# Minibinder interface with an actinomycete NUDIX domain-containing protein

The target is a NUDIX domain-containing protein from Actinomycetes, and the sequence shown may be one domain of it.

Target sequence: MDPVSSIRNISVGLPIRSGHVLVLEGVDRVTGKAFHRAIGGGIEFGETAEVALRREFTEELGVTLGAVELLDVVENIFEYEGNPGHEIAHVFAVESAEIDAIPLGARLKVLDEGSPIRWVSIREATCPFYPAGVSNILDTLCKERSTEDDRTLDSDRSGSSGLPENDEVSLDRATK

The site centres on target residues E98 to L111, which run from a helix through a loop and into a strand, together with the neighbouring L61, G62 and V63. Target L61, V63, I102, P103 and L108 offer nonpolar surface, while E98, R107, K109 and R118 supply charge.

Starting minibinder, 67 residues: MRKLTAEERAKMERLYPRLPEESRALLDWIEENAGNDPEEPPAPLLVRAFREGDEEFREFIQRLASR

The binder meets this site with a loop (E40 to P42), helix 3 (including A43 to R51) and helix 4 (including R58 to A65). Every structure and binding effect here is predicted by computer, and none is measured. Each design is made from, and compared with, the baseline, meaning the best design so far.

## Helices 3 and 4 around target P103

Here the binder mutation R58M is examined. Binding to the target is predicted to be diminished by it. In the baseline, R58 on helix 4 hydrogen-bonds to the backbone of target A101 and rests against target P103. Methionine keeps a long side chain but cannot donate that bond. This may contribute, although the design has no reliable modelled pose in which to check. R58 stays.

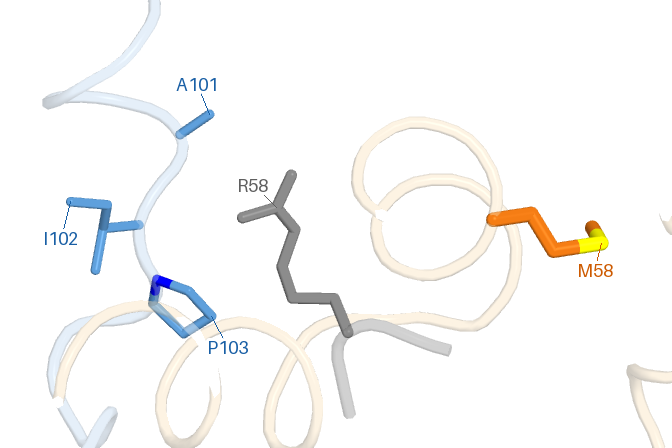
R58M laid onto the earlier design's pose, with the old side chain in gray, the new one in orange and target A101, I102 and P103 in blue. In every panel, a dashed line is a polar contact in that particular model; the text goes by what most predictions agree on, which may be fewer bonds.

Predicted binding after F50L: improved. F50 on binder helix 3 lies against target A101 and P103, whereas the smaller leucine only grazes A101, I102 and P103. Elsewhere, binder E40, P44 and A65 gain contacts with target L108, L111 and A106 respectively, so removing the ring may let the binder settle more closely. Binder R58 loses its bond to target A101, which suggests that this bond is dispensable. F50L enters the baseline.

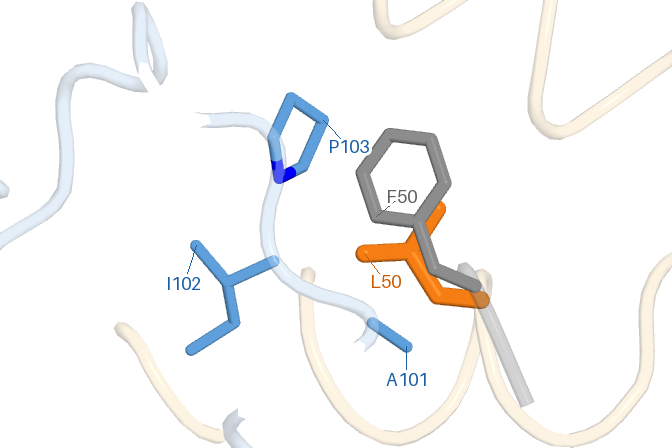
F50L beside target A101, I102 and P103.

As for the A65F design, it is expected to bind the target better. Near the end of binder helix 4, alanine touches target P103, G105 and A106. Phenylalanine contacts P103 and A106, and its ring plausibly covers more of their nonpolar surface. Binder L46 also gains contact with target I102 and binder L50 with target A101, while binder Q62 forms a hydrogen bond to the A101 backbone. A65F is carried forward.

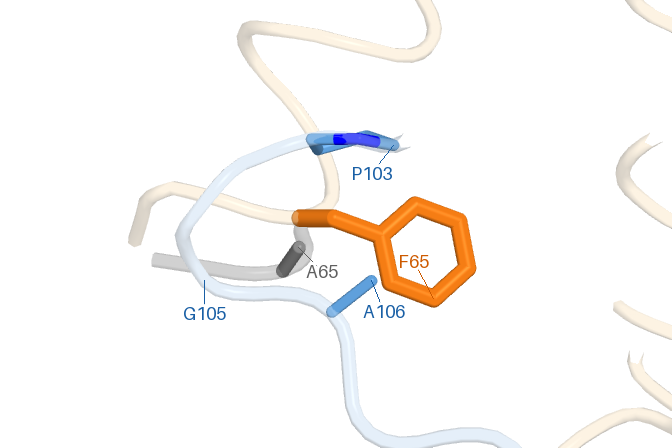
A65F with target P103, G105 and A106.

After Q62G, the binder shows a computed loss in affinity relative to the baseline. Q62 on helix 4 bonds to the backbone of target A101 and leans on P103. Glycine gives up the bond and scarcely reaches the proline, and its flexibility may loosen the helix. Binder P41, L46 and R51 also lose contacts with target L108, I102 and G62 respectively. Q62 is retained.

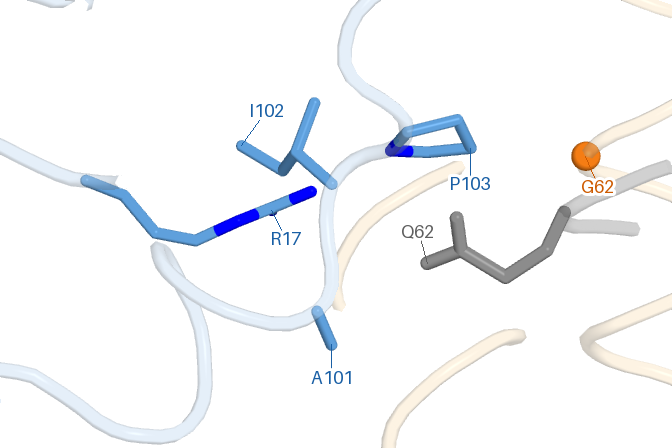
Q62G with target R17, A101, I102 and P103.

## The loop and helices across the nonpolar patch and its rim

Here E40D and L46P are examined together. Predicted binding is greatly diminished by the pair. In the baseline, E40 in the binder loop forms a salt bridge with target R107 and lies along R107 and L108, while L46 on helix 3 sits against target I102 and L108. Aspartate keeps the charge with less reach, and proline probably distorts the helix as well as removing nonpolar bulk. The modelled placement is uncertain and neither mutation is isolated, so the loss cannot be assigned to one. Both are dropped.

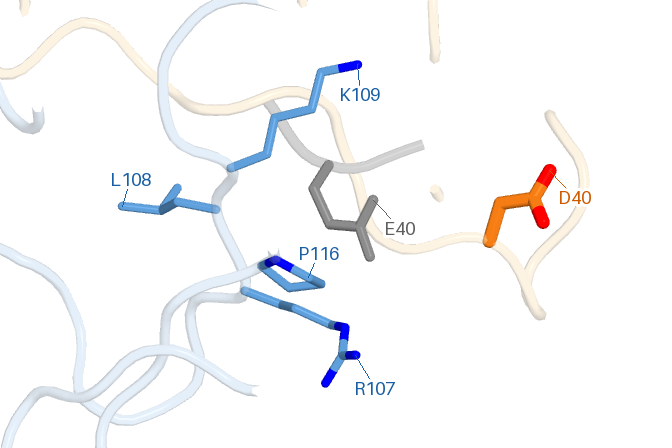
E40D laid onto the earlier design's pose, near target R107, L108, K109 and P116.

Modelled binding after A43Y with R51F: greatly reduced. At the start of binder helix 3, A43 fits against target L61 and L108 and shares a backbone hydrogen bond with target K109. Further along, binder R51 pairs with target E98 and bonds to the backbone of target G62. Tyrosine is probably too large for the first position, and phenylalanine can make neither polar contact at the second. No dependable pose shows which matters more, and the baseline stands.

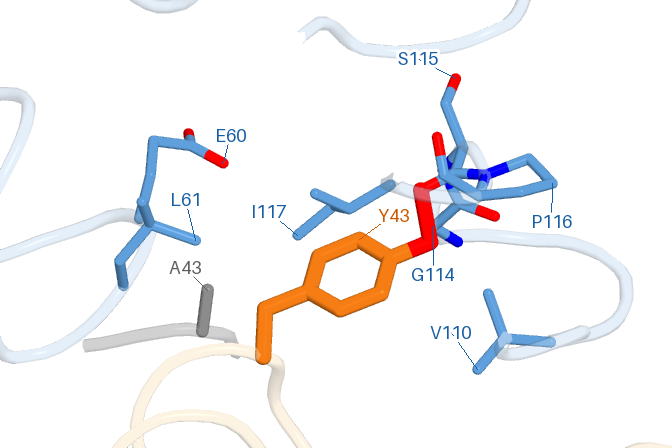
A43Y among target E60, L61, V110, P116 and I117.

The design with V47Y and L50G is predicted to bind the target far worse. Both positions lie on binder helix 3, where V47 nestles against target V63, E98 and I102, and L50 touches target A101. Tyrosine may overfill the valine's space, while glycine removes a side chain and tends to destabilise helices. These remain inferences, since the mutations come together and the binder cannot be placed with confidence. Neither is kept.

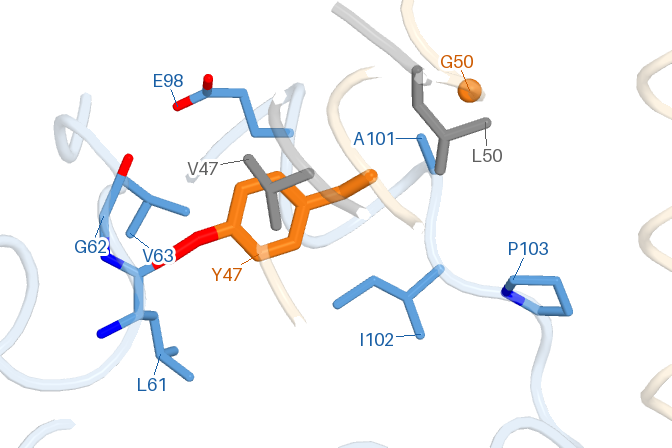
V47Y and L50G with target V63, E98, A101, I102 and P103.

After A43D, the binder is expected to show a large loss in affinity. The design has no trustworthy pose, but the baseline suggests a reason. Aspartate would put a charge against target L61 and L108, where alanine places only a methyl group, and could disturb the backbone bond to target K109. A change at this position alone is thus enough for a severe predicted loss. A43 stays.

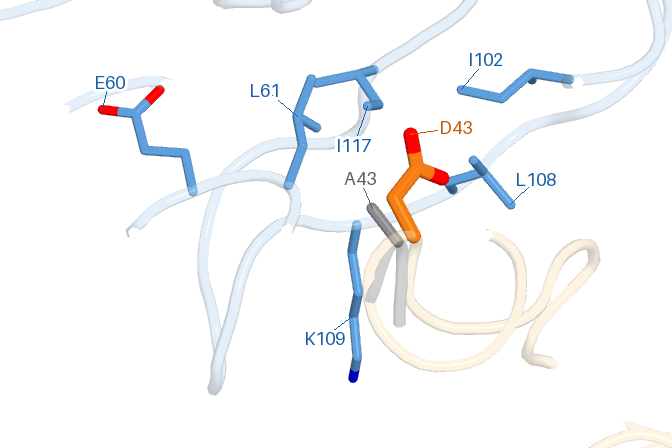
A43D laid onto the earlier design's pose, with target E60, L61, L108 and K109.

Here R51S and F65S are examined. Computed binding is greatly diminished by them. Serine on binder helix 3 is uncharged and probably too short to replace R51's links to target E98 and G62. On helix 4, it removes the ring that covers target P103 and A106. The pair may weaken two separate anchors, but their shares are unknown and the bound arrangement is unresolved. The baseline is unchanged.

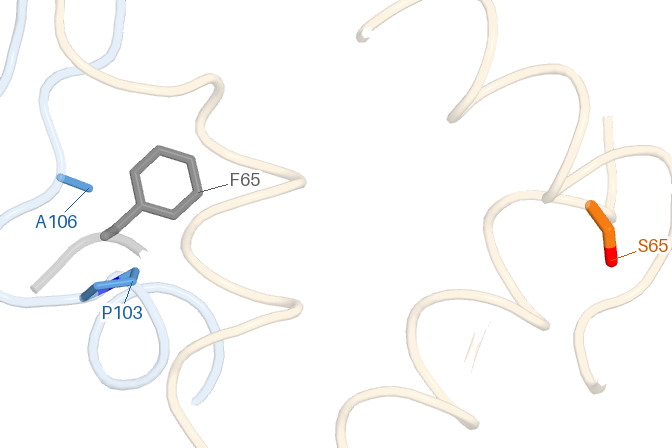
F65S laid onto the earlier design's pose, beside target P103 and A106.

Predicted binding after Q62I: greatly reduced. Isoleucine on binder helix 4 still touches target P103 but cannot hydrogen-bond to the A101 backbone, and a new salt bridge from binder E40 to target R118 does not compensate. Together with Q62G, this suggests that the glutamine amide matters. The contacts do not explain why isoleucine fares worse than glycine. Q62 remains.

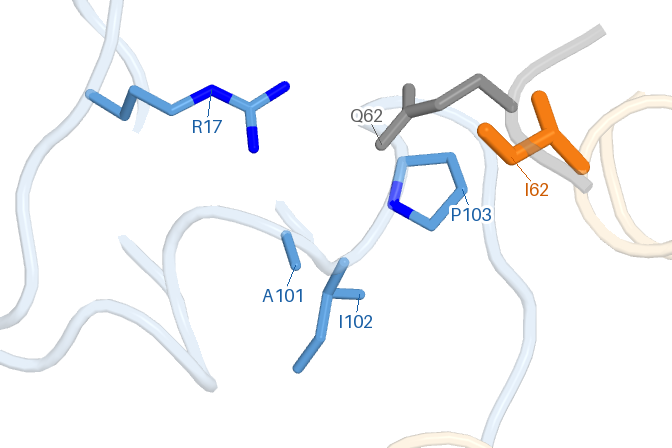
Q62I with target R17, A101, I102 and P103.

As for the A43W design, it is modelled to bind the target far worse. Tryptophan is largely nonpolar, like target L61 and L108, yet no convincing pose emerges. Its bulk probably keeps helix 3 from approaching closely enough for the backbone bond to target K109. Size, as well as charge, therefore seems to matter at binder position 43, and alanine is kept.

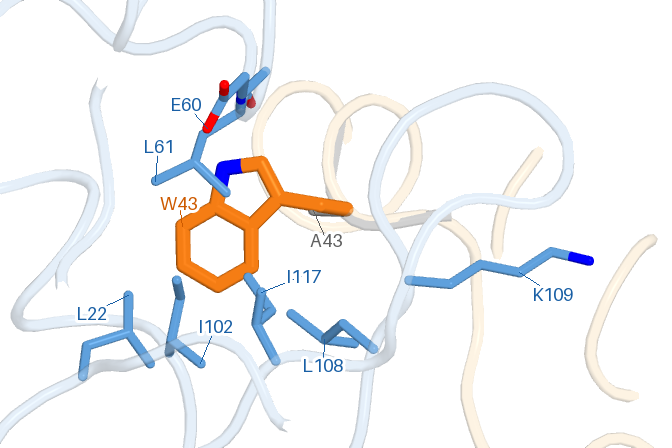
A43W laid onto the earlier design's pose, with target L61, L108, K109 and I117.

After E40S and A43E, the binder shows a large predicted loss in affinity. Serine in the binder loop cannot form the salt bridge with target R107, and glutamate on helix 3 brings both bulk and charge toward target L61 and L108. The pose is again uncertain. By analogy with A43D, A43E could account for the loss, but the cost of E40S alone is unknown. Neither is carried forward.

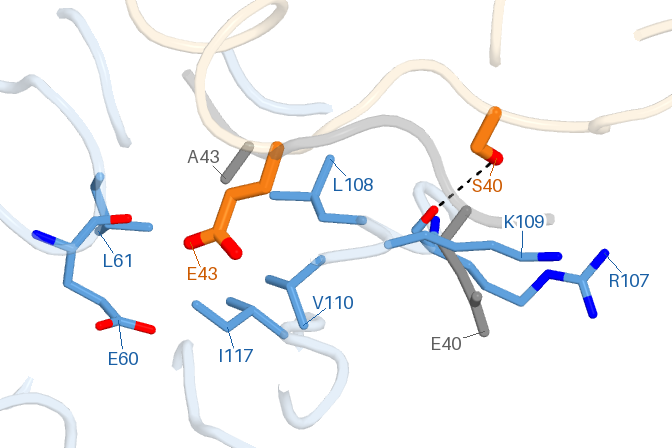
A43E and E40S with target L61, R107, L108 and K109.

## The binder loop and C-terminal end along target G105 to K109

Here P41V is examined. Binding to the target is predicted to be enhanced by it. P41 in the binder loop touches target L108 and makes a backbone hydrogen bond with target K109. Valine keeps both and adds a backbone bond with target R107, while binder E39 gains a salt bridge to that arginine. Unlike proline, valine has a backbone NH to donate and suits strand geometry, which may help the loop pair with the target's backbone. P41V joins the baseline.

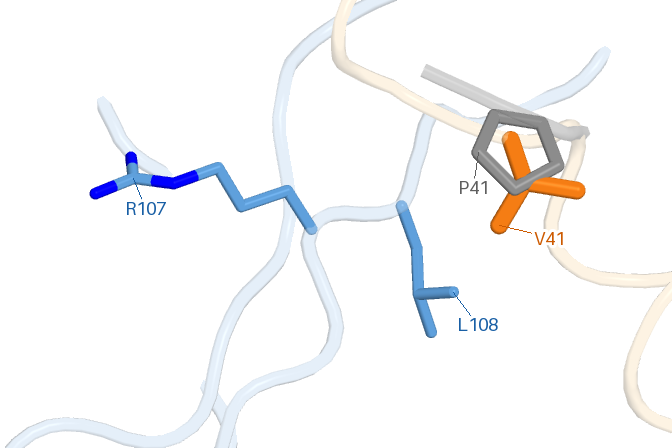
P41V beside target R107 and L108.

Computed binding after F65V: reduced. Valine on binder helix 4 keeps the contact with target A106 but loses P103, and binder L50 no longer rests on target A101. A new backbone bond from V65 to target R107 and a salt bridge from binder E40 to target R118 do not make up the difference. Since alanine also touches P103 and ranks below phenylalanine, the broad ring appears to offer more than simple contact. F65 stays.

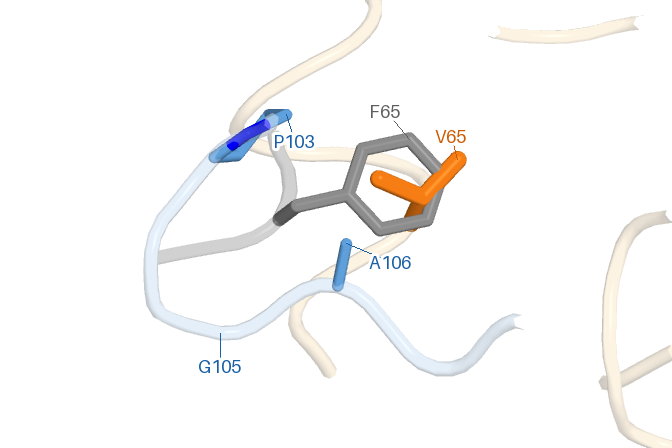
F65V with target P103, G105 and A106.

The design with P38D and S66N is expected to bind the target better. On binder helix 4, S66 has no lasting target contact, whereas the longer asparagine hydrogen-bonds to the backbone of target G105. In the binder loop, P38 only brushes target K109, and aspartate finds no consistent partner. Nearby, binder E39 moves its salt bridge from target R107 to K109, and binder E40 gains one with R118 while losing its packing against K109. The new hydrogen bond, the rearranged charges or both could explain the gain. Both mutations are kept.

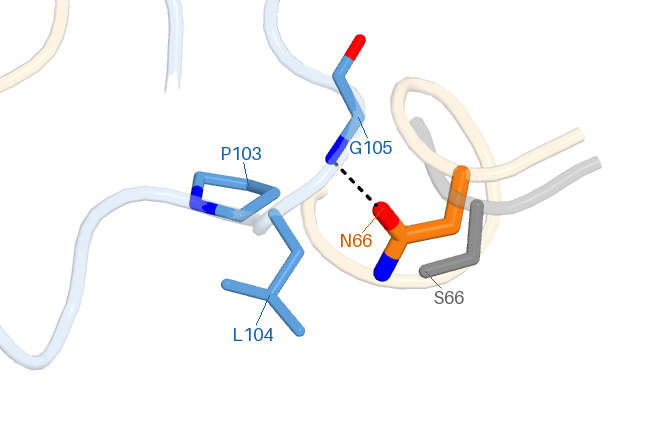
S66N with target P103, L104 and G105.

## The whole interface

The best design overall carries P38D, P41V, F50L, A65F and S66N. It is predicted to bind far better than the start, and its interface is modelled with confidence. Binder V41 retains its backbone bond with target K109, although the one with R107 is no longer seen.

Final sequence: MRKLTAEERAKMERLYPRLPEESRALLDWIEENAGNDDEEVPAPLLVRALREGDEEFREFIQRLFNR

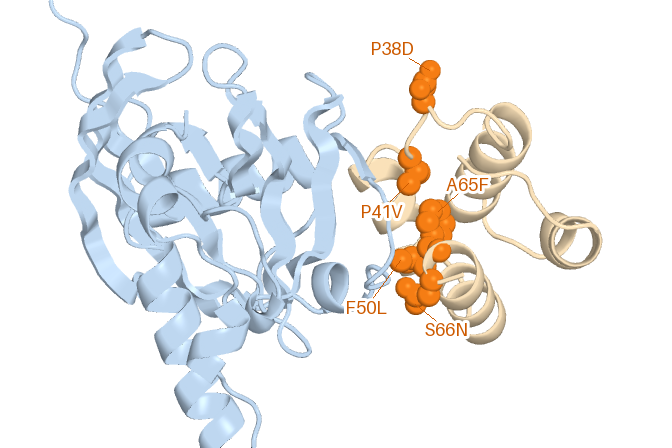
The final complex, with the target in pale blue, the binder in pale orange and side chains that differ from the start as orange spheres.

The predictions favor a compact nonpolar face on binder helix 3. Alanine at position 43 fits against target L61 and L108, and leucine does better than phenylalanine at 50. Binder L46 and V47 cover target I102, and binder R51 pairs with target E98, though these three are mutated only in pairs.

In the binder loop, the favored arrangement has valine at 41 pairing with the target backbone, and glutamates at 39 and 40 facing target K109, R107 and R118. On helix 4, it has glutamine at 62 for the target A101 backbone and an aromatic ring at 65 over target P103 and A106. Asparagine at 66 reaches target G105, but is supported only together with aspartate at 38.

The predictions argue most strongly against bulky or acidic side chains at binder position 43 and isoleucine at 62. They also disfavor glycine at 62, methionine at 58, valine at 65 and, on the evidence of paired mutations only, proline or glycine in the middle of helix 3.